The target is an HTH hxlR-type domain-containing protein from Lactobacillales.

Target sequence: MEQLSTTTSDFSLCPHFAKTFEILGKKWNGLIIEVLLNEHEARFKDLACQVEKCSDRVLCERLRELEDEEIIERVVDGGHSSRPAYRLTQSGLELAPIMDAVHDWSKKWR

Starting antibody Fv, numbered sequentially along each chain: VH: EVQLVESGGGLVQPGGSLRLSCAASGFSVSKYAMHWVRQAPGKGLEWVASIKISLDSTYYADSVKGRFTISADTSKNTAYLQMNSLRAEDTAVYYCARTGLRRSLGYWGQGTLVTVSS VL: DIQMTQSPSSLSASVGDRVTITCRASQSVLSWLAWYQQKPGKAPKLLIYSASRLQSGVPSRFSGSRSGTDFTLTISSLQPEDFATYYCQQTLENTATFGQGTKVEIK

Structure prediction before any mutation:
């Protein structure tokens, strides 16, 4: 756990924070996570419907990346493996208070 | 405006069957998980069943498994609870609920009374 | 299944009192917990989601907090309209289990 410098000349951007925003800073990732924070599971089609301006190709790429980062996981839907669903992992679920704070900020400033 | 209106409650004998309806307006039942929650007279809330249509997923409390079936009809925007093999302990007010933020139950109907009595 | 245990089962308090109600989860639910208010003869009403977030239209005298698997609902200054039964509910799993309820009576 890195401590931020108390002077501006000593500031160093935290590598963990920087890597986190390489993921959360990609277009659509915040919206995908938000949908899954309000649904226990969602299929690709449901996510495509909810994240309306995201193309299927980009959505597929984003879901693969979020899965690789272990923020989401693919689940087999009660033996219907031809129609996979996605859900948040524990690390993904721990984003809830962060996204709630984003909502608070957004209500005030946007 | 989200609204949920339950119907189909009434008096039924033990071993009988009853189907409850939950007519939804202001949203599509295909987009949100729907729940049934019951409350026996003078008792607390007991979750009964849930359905997420888009996932073909249904879940049941152990107390009703094998006897109750939750379903929904998107063309009528209505959720249902088919209750079979009813017992006296199934006597309760049955509420329909829809999920709100962070998977909470943000919207509730006013309930329908089911009485199971000889 | 995750079990939710509320305490106390009932309490009596005067208008203006600070009231606290506790809910304990049998295993971790992270911050995935909701609080509901139910008045006699009425449907439950969502007060708090995500352990500490106030639902729109709920008075600011209501607050929620979490410490591990212990959750607390606080009413900072009890009002006559707060006479009700309060329920917690875990929202992590699809099997939405409720606590047994806490009845708040006004002296």
């Amino acid at each position: 756990m890195e401590q931020l410098s108390t002077t501006t000349s000593d500031f160093s951007l935290c590598p963990h924070f920087a890597k986190t925003f390489e993921i959360l800073g990609k277009k659509w990732n915040g919206l995908i996570i938000e949908v899954l924070l309000n649904e226990h599971e969602a299929r690709f089609k449901d996510l495509a419907c909810q994240v309306e301006k995201c193309s299927d190709r980009v959505l597929c790429e984003r879901l693969r990346e979020l899965e690789d980062e272990e923020i989401i996981e693919r689940v087999v839907d009660g033996g219907h493996s031809s129609r996979p669903a996605y859900r948040l992992t524990q690390s993904g679920l721990e984003l809830a208070p962060i996204m709630d704070a984003v909502h608070d900020w957004s209500k005030k400033w946007r | 405006e989200v609204q949920l209106v339950e119907s189909g409650g009434g008096l039924v004998q033990p071993g009988g069957s009853l189907r409850l309806s939950c007519a939804a307006s202001g949203f599509s039942v295909s987009k949100y998980a729907m729940h049934w929650v019951r409350q026996a007279p003078g008792k607390g809330l007991e979750w009964v069943a849930s359905i997420k249509i888009s996932l073909d997923s249904t879940y049941y409390a152990d107390s009703v498994k094998g006897r109750f079936t939750i379903s929904a009809d998107t063309s009528k925007n209505t959720a249902y609870l088919q209750m079979n093999s009813l017992r006296a302990e199934d006597t309760a007010v049955y509420y329909c609920a829809r999920t709100g933020l962070r998977r909470s139950l943000g919207y509730w109907g006013q309930g329908t009374l089911v009485t199971v009595s000889s | 299944d995750i079990q939710m245990t509320q305490s106390p089962s009932s309490l009596s308090a005067s208008v203006g009192d600070r009231v606290t109600i506790t809910c304990r989860a049998s295993q971790s639910v992270l911050s995935w917990l909701a609080w509901y208010q139910q008045k006699p003869g009425k449907a439950p009403k969502l007060l708090i989601y995500s352990a500490s977030r106030l639902q729109s239209g709920v008075p600011s005298r209501f607050s929620g907090s979490r410490s591990g698997t212990d959750f607390t609902l606080t009413i900072s200054s009890l009002q006559p309209e707060d006479f009700a039964t309060y329920y917690c509910q875990q929202t992590l799993e699809n099997t939405a289990t409720f606590g047994q309820g806490t009845k708040v009576e006004i002296k």

All structures and outcomes here come from computation, not from experiment.

The first mutant has arginine in place of light-chain Asn94. Against the starting design, it is predicted to win on binding. Asparagine hydrogen-bonds to the target's His40 and rests against it. Arginine gives up that hydrogen bond but keeps the packing and forms a salt bridge with the target's Glu41. Pairing with this acidic loop residue probably explains the gain, and the mutant becomes the baseline.

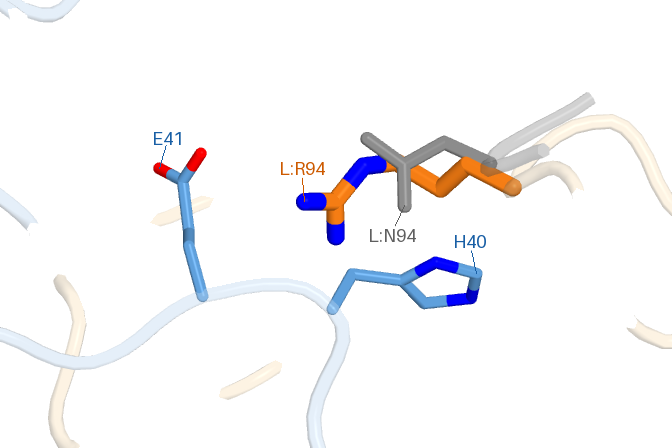
Arginine (orange) in place of light-chain Asn94 (gray), with the target's His40 and Glu41 (blue). The close-ups each come from a single predicted structure, whose polar contacts are dashed; the text goes by what most predictions agree on, which may be fewer bonds.

Applied to the baseline, arginine in place of heavy-chain Leu101 is predicted to be binding-neutral. This CDR-H3 leucine only grazes the target's Asn38, whereas arginine pairs with the target's Glu34 and both packs against and hydrogen-bonds to His103. The cost of desolvating and ordering a long, charged side chain may cancel the benefit. Leucine stays.

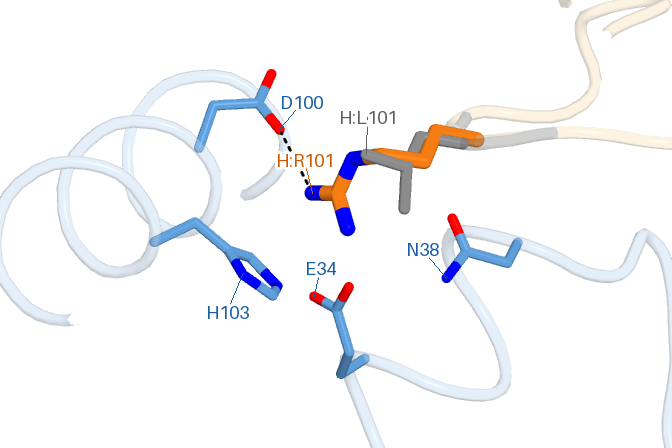
Arginine in place of heavy-chain Leu101, with the target's Glu34, Asn38, Asp100 and His103.

The modelled interaction is essentially unaffected by glutamine in place of heavy-chain Leu55, in CDR-H2. Both side chains lie against the target's Glu41, Ala42 and Arg43. Glutamine also hydrogen-bonds to the target's Asp46 and makes a backbone hydrogen bond with Arg43, but these may merely replace bonds to water. The baseline is unchanged.

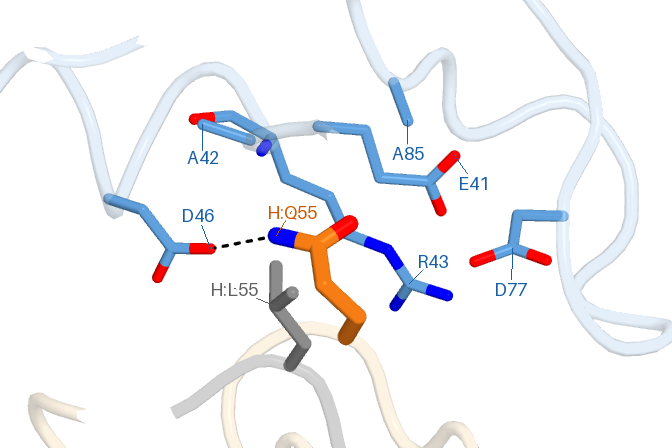
Glutamine in place of heavy-chain Leu55, with the target's Glu41, Ala42, Arg43 and Asp46.

With isoleucine in place of heavy-chain Arg102, predicted affinity is far lower than the baseline's. This CDR-H3 arginine forms salt bridges with the target's Glu34 and Asp100, lies against Leu37 and hydrogen-bonds to Asn38. The mutant cannot be placed reliably on the target, so its contacts are unknown, but a short hydrocarbon side chain has no means of pairing with those carboxylates. Arginine is retained.

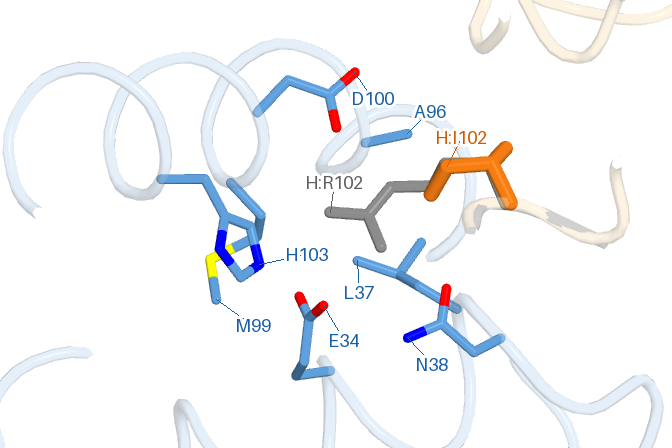
Isoleucine in place of heavy-chain Arg102, superimposed on the baseline's pose, with the target's Glu34, Leu37, Asn38 and Asp100.

The next mutant combines isoleucine in place of heavy-chain Leu55, tyrosine in place of heavy-chain Arg103 and aspartate in place of light-chain Thr91. Against the baseline, it is predicted to tie. Isoleucine preserves leucine's packing. Tyrosine keeps the hydrogen bond to the target's Leu36 backbone, trading those to Glu39 and His40 for broader packing that takes in Leu37 and Leu93. Aspartate gains a backbone hydrogen bond with the target's His40, while light-chain Leu92 loses contact with the target's Leu93. Gains and losses may balance, and none of the substitutions is kept.

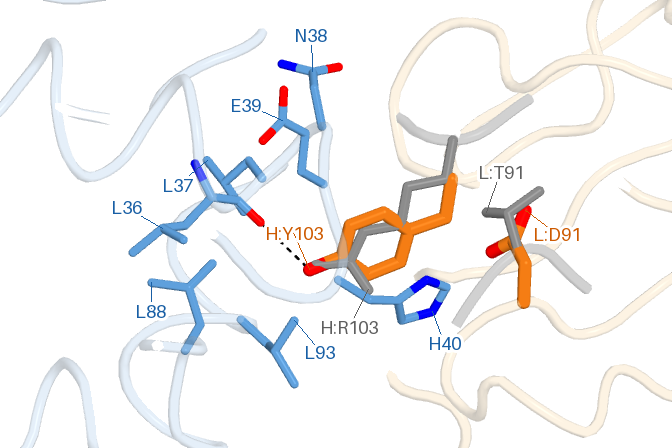
Tyrosine in place of heavy-chain Arg103 and aspartate in place of light-chain Thr91, with the target's Leu36 through His40 and Leu93.

Applied alone, lysine in place of heavy-chain Arg103 makes little difference to computed binding. Lysine lies along the target's Asn38, Glu39 and His40 without reproducing arginine's hydrogen bonds, which suggests that those bonds contribute little overall. The baseline stands.

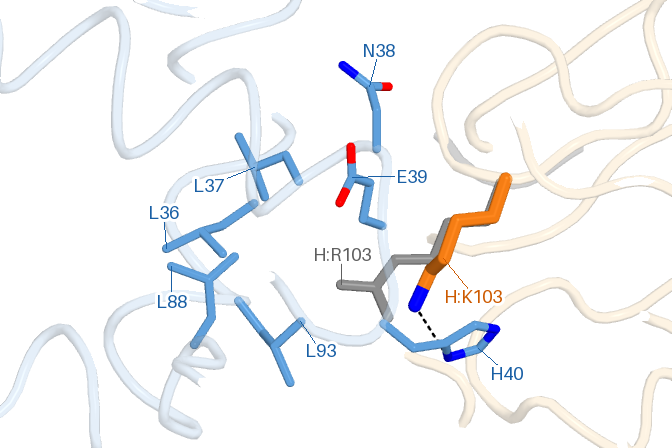
Lysine in place of heavy-chain Arg103, with the target's Leu36 through His40.

With methionine in place of heavy-chain Lys52, asparagine in place of heavy-chain Ser54 and aspartate in place of light-chain Trp32, the predicted interaction suffers greatly. In the baseline, the lysine pairs with the target's Glu39, the serine makes a backbone hydrogen bond with its Arg43, and the tryptophan covers its Leu37, Leu93 and Ala96. No dependable model of the mutant complex emerges. Removing a salt bridge and bringing a charge to a hydrophobic patch are both plausible causes, but their effects cannot be separated. The mutant is dropped.

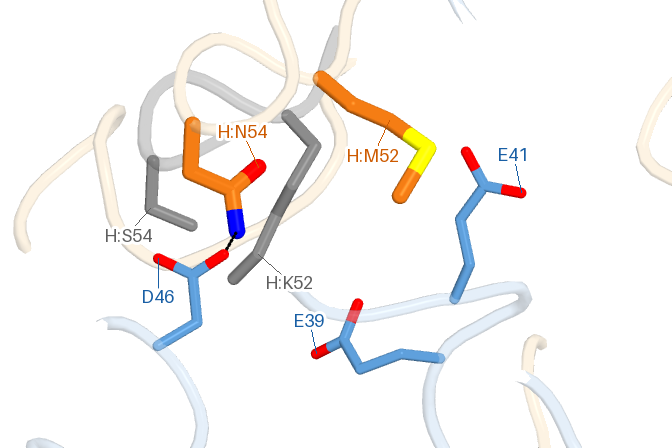
Asparagine in place of heavy-chain Ser54 and methionine in place of heavy-chain Lys52, with the target's Glu39, Glu41 and Asp46.

With proline in place of light-chain Ser50, in CDR-L2, expected affinity is lower than the baseline's. Serine hydrogen-bonds to the target's Asp100, which proline, having no donor, only brushes. Elsewhere, contacts appear with the target's Asp46, Gln90 and His40, but heavy-chain Arg102 loses a hydrogen bond to the target's Asn38. The lost bonds seem to outweigh the additions, and serine stays.

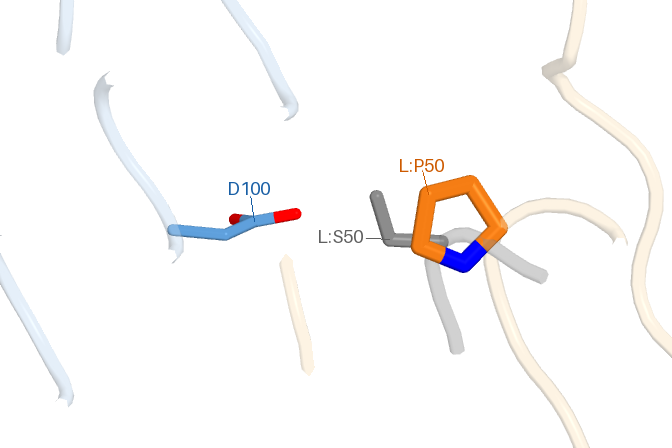
Proline in place of light-chain Ser50, with the target's Asp100.

Against the baseline, phenylalanine in place of light-chain Trp32 is predicted to win by a large margin. The smaller ring in CDR-L1 still covers the target's Leu93 and Ala96, though no longer Leu37. Light-chain Arg94 gains a backbone hydrogen bond with the target's His40, while heavy-chain Arg103 loses its hydrogen bonds to the target's Glu39 and His40. These contacts do not explain so large a gain, although a compact, wholly nonpolar ring may fit the hydrophobic patch more comfortably. This mutant becomes the baseline.

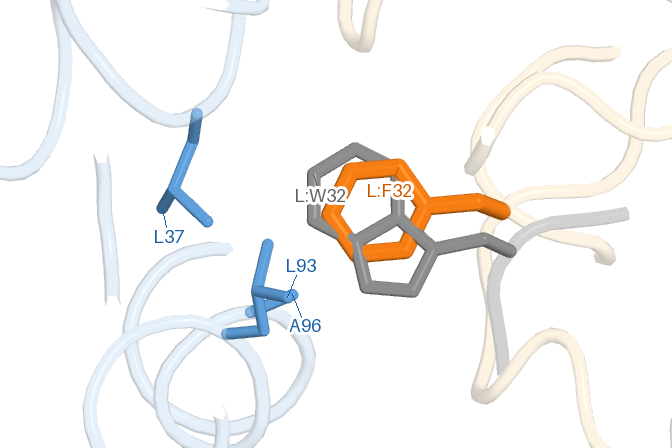
Phenylalanine in place of light-chain Trp32, with the target's Leu37, Leu93 and Ala96.

Applied to this new baseline, arginine in place of heavy-chain Leu101 is again predicted to be neutral. It exchanges leucine's faint contact with the target's Asn38 for a hydrogen bond to His103, now without the Glu34 salt bridge, and is not kept.

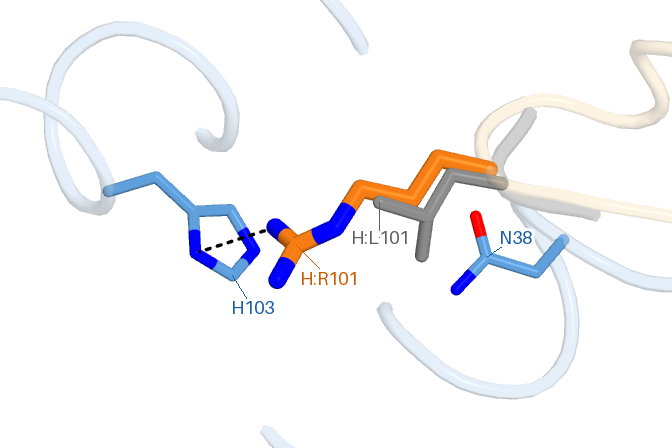
Arginine in place of heavy-chain Leu101, with the target's Asn38 and His103.

With serine in place of heavy-chain Leu101, the modelled interaction is largely unaffected. Like leucine, serine scarcely reaches the target's Asn38. Since hydrophobic, charged and small polar residues fare alike, this side chain probably matters little. Leucine remains.

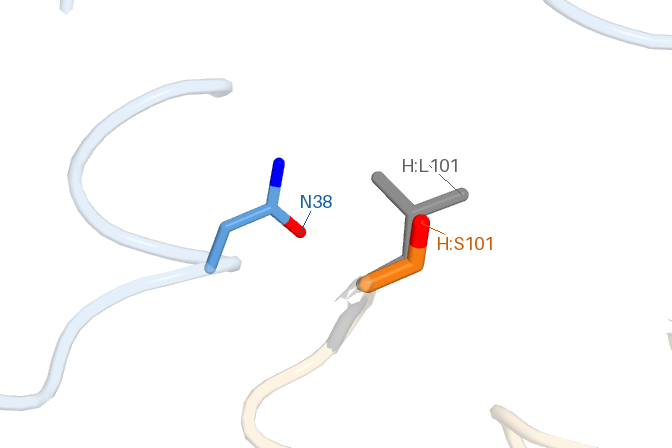
Serine in place of heavy-chain Leu101, with the target's Asn38.

Isoleucine in place of light-chain Ser31 gives about the same predicted affinity as the baseline. This CDR-L1 serine skims the target's Ala96, Pro97 and Asp100, while isoleucine settles against Ala96 and Pro97. The added nonpolar contact is apparently too modest to matter, and serine is retained.

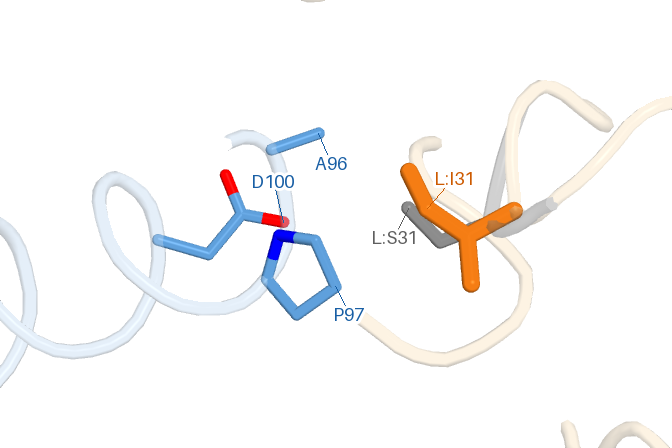
Isoleucine in place of light-chain Ser31, with the target's Ala96, Pro97 and Asp100.

Against the baseline, tyrosine in place of light-chain Ser31 is expected to tie. Despite its size, the ring rests only on the target's Pro97, suggesting a rim position where extra bulk is tolerated but unrewarded. It is not carried forward.

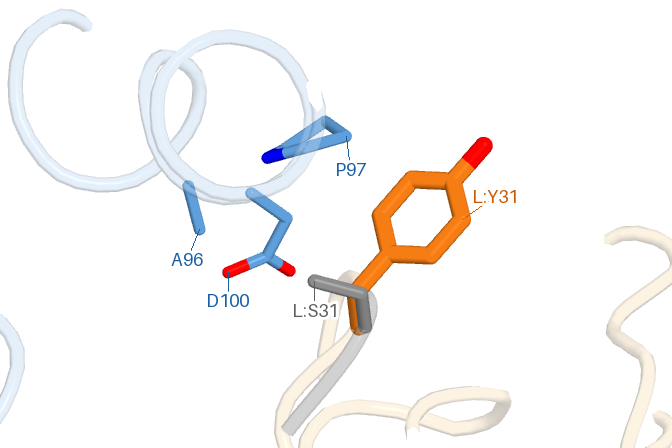
Tyrosine in place of light-chain Ser31, with the target's Ala96, Pro97 and Asp100.

Applied together, methionine in place of heavy-chain Ser54, aspartate in place of heavy-chain Arg102 and isoleucine in place of light-chain Leu92 are predicted to disfavor binding strongly. Methionine trades hydrogen bonds with the target's Arg43 and Asp46 for contact with Cys49. Aspartate forfeits arginine's salt bridges and sets a negative charge beside the target's Asp100. Isoleucine still meets the target's Leu93 but loses a backbone hydrogen bond with His40. Given the earlier result at position 102, the charge reversal is a likely contributor, though this mutant does not isolate it. All are discarded.

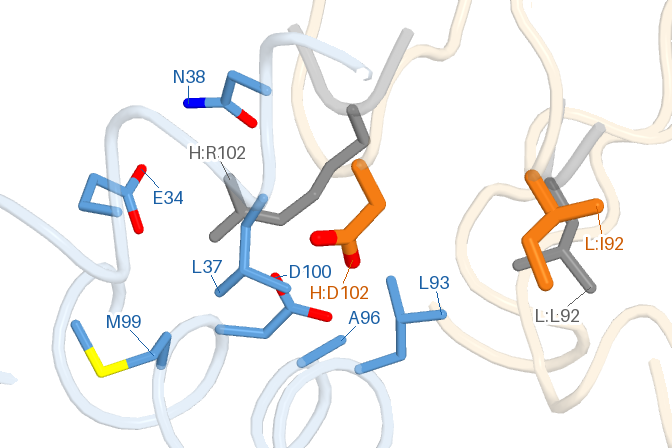
Aspartate in place of heavy-chain Arg102 and isoleucine in place of light-chain Leu92, with the target's Glu34, Asn38, Leu93 and Asp100.

With proline in place of heavy-chain Arg103, the computed interaction is about unchanged. Proline loses the hydrogen bonds to the backbone of the target's Leu36 and Leu37 but still lies against Asn38 and His40. In possible compensation, light-chain Phe32 reaches the target's Leu37, and light-chain Thr91 gains a backbone hydrogen bond with the target's His40. Arginine stays.

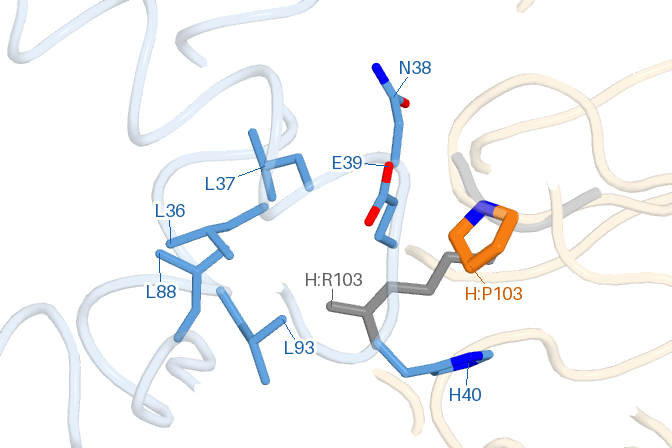
Proline in place of heavy-chain Arg103, with the target's Leu36 through His40.

Asparagine in place of heavy-chain Thr99 leaves predicted affinity much the same as the baseline's. In CDR-H3, threonine makes only glancing contact with the target's Asn38 and Glu39, and asparagine with Asn38 alone. There seems to be little to gain or lose in this polar exchange, which is not adopted.

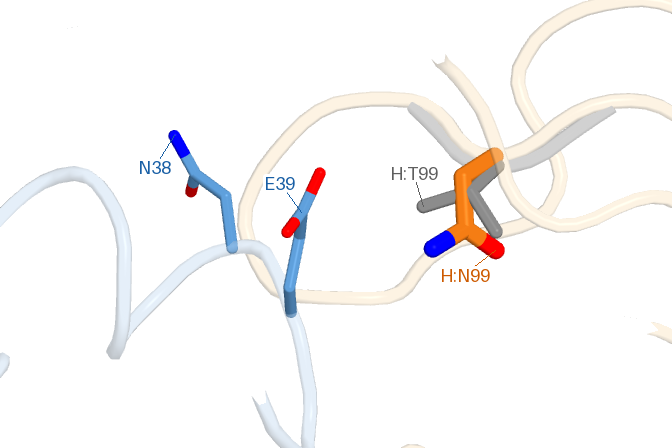
Asparagine in place of heavy-chain Thr99, with the target's Asn38 and Glu39.

Against the baseline, threonine in place of light-chain Arg53 is predicted to tie. This CDR-L2 arginine forms salt bridges with the target's Asp100 and Asp104, whereas threonine hardly reaches Asp100. The contacts alone would suggest a loss, but salt bridges exposed to water often yield little net energy, which may be the case here. The baseline keeps arginine.

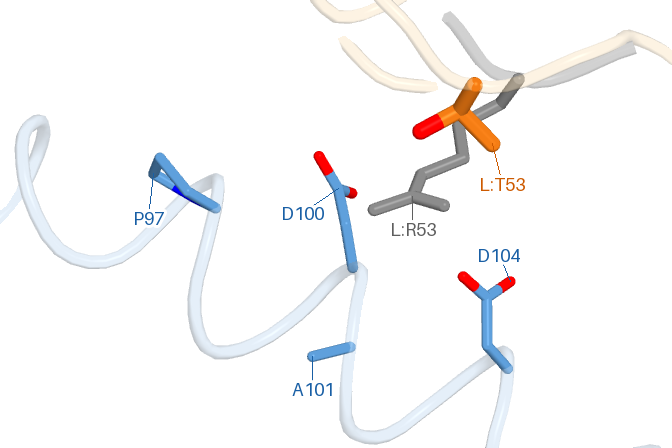
Threonine in place of light-chain Arg53, with the target's Asp100 and Asp104.

Applied together, glycine in place of heavy-chain Thr58, aspartate in place of heavy-chain Gly100 and lysine in place of light-chain Thr95 are predicted to favor binding. Before and after, positions 58 and 95 make no lasting contact with the target, and position 100 only grazes its Asn38. Elsewhere, heavy-chain Lys52 gains a salt bridge with the target's Asp46, and light-chain Thr91 a backbone hydrogen bond with the target's His40. The effect is probably indirect, perhaps through loop shape, and no single substitution can be credited. All are kept.

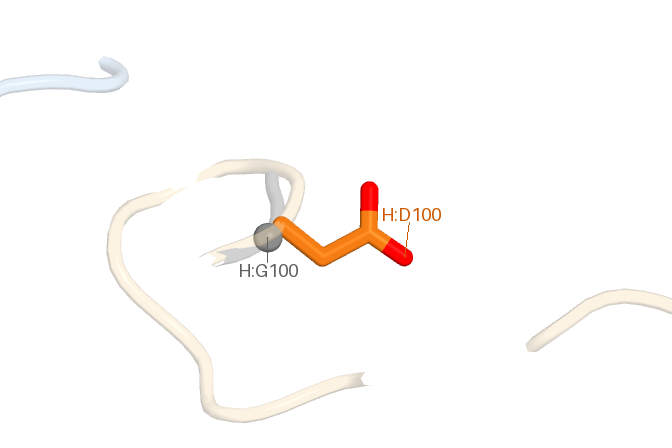
Aspartate in place of heavy-chain Gly100, with no target residue near enough to be drawn.

The best design thus carries heavy-chain Gly58 and Asp100 with light-chain Phe32, Arg94 and Lys95, and is predicted to bind far better than the starting antibody.

Final sequence: VH: EVQLVESGGGLVQPGGSLRLSCAASGFSVSKYAMHWVRQAPGKGLEWVASIKISLDSGYYADSVKGRFTISADTSKNTAYLQMNSLRAEDTAVYYCARTDLRRSLGYWGQGTLVTVSS VL: DIQMTQSPSSLSASVGDRVTITCRASQSVLSFLAWYQQKPGKAPKLLIYSASRLQSGVPSRFSGSRSGTDFTLTISSLQPEDFATYYCQQTLERKATFGQGTKVEIK

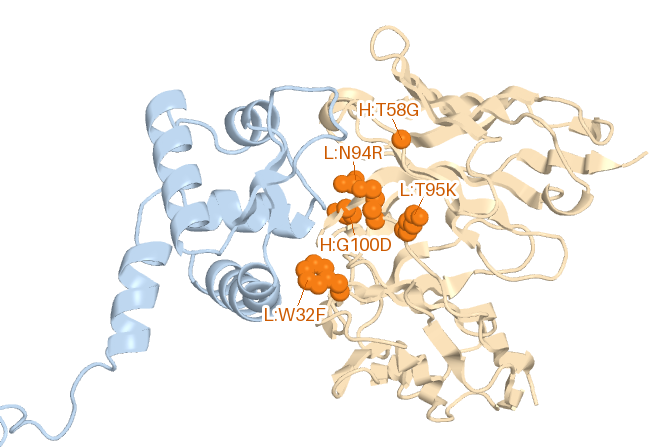
The final complex, with the target pale blue, the binder pale orange and the substituted side chains as orange spheres.

The predictions favor a binder that meets this target's acidic residues with well-placed positive charges. Heavy-chain Arg102, spanning the target's Glu34 and Asp100, has the strongest support, followed by light-chain Arg94 at the target's Glu41. Heavy-chain Lys52 pairs with the target's Glu39 and Asp46, though it is never tested alone. The predictions also favor phenylalanine over tryptophan at light-chain position 32, against the target's Leu93 and Ala96, and a small hydrogen-bond donor at light-chain position 50, beside the target's Asp100. In the best model, backbone hydrogen bonds also tie light-chain residues 91 to 94 to the target's His40.

Heavy-chain positions 55, 99, 101 and 103 and light-chain positions 31 and 53 tolerate the substitutions tried, with no predicted reward for extra contacts. The changes to avoid are a hydrophobic or acidic residue at heavy-chain position 102, proline at light-chain position 50 and, less certainly, a negative charge at light-chain position 32, facing the target's hydrophobic patch.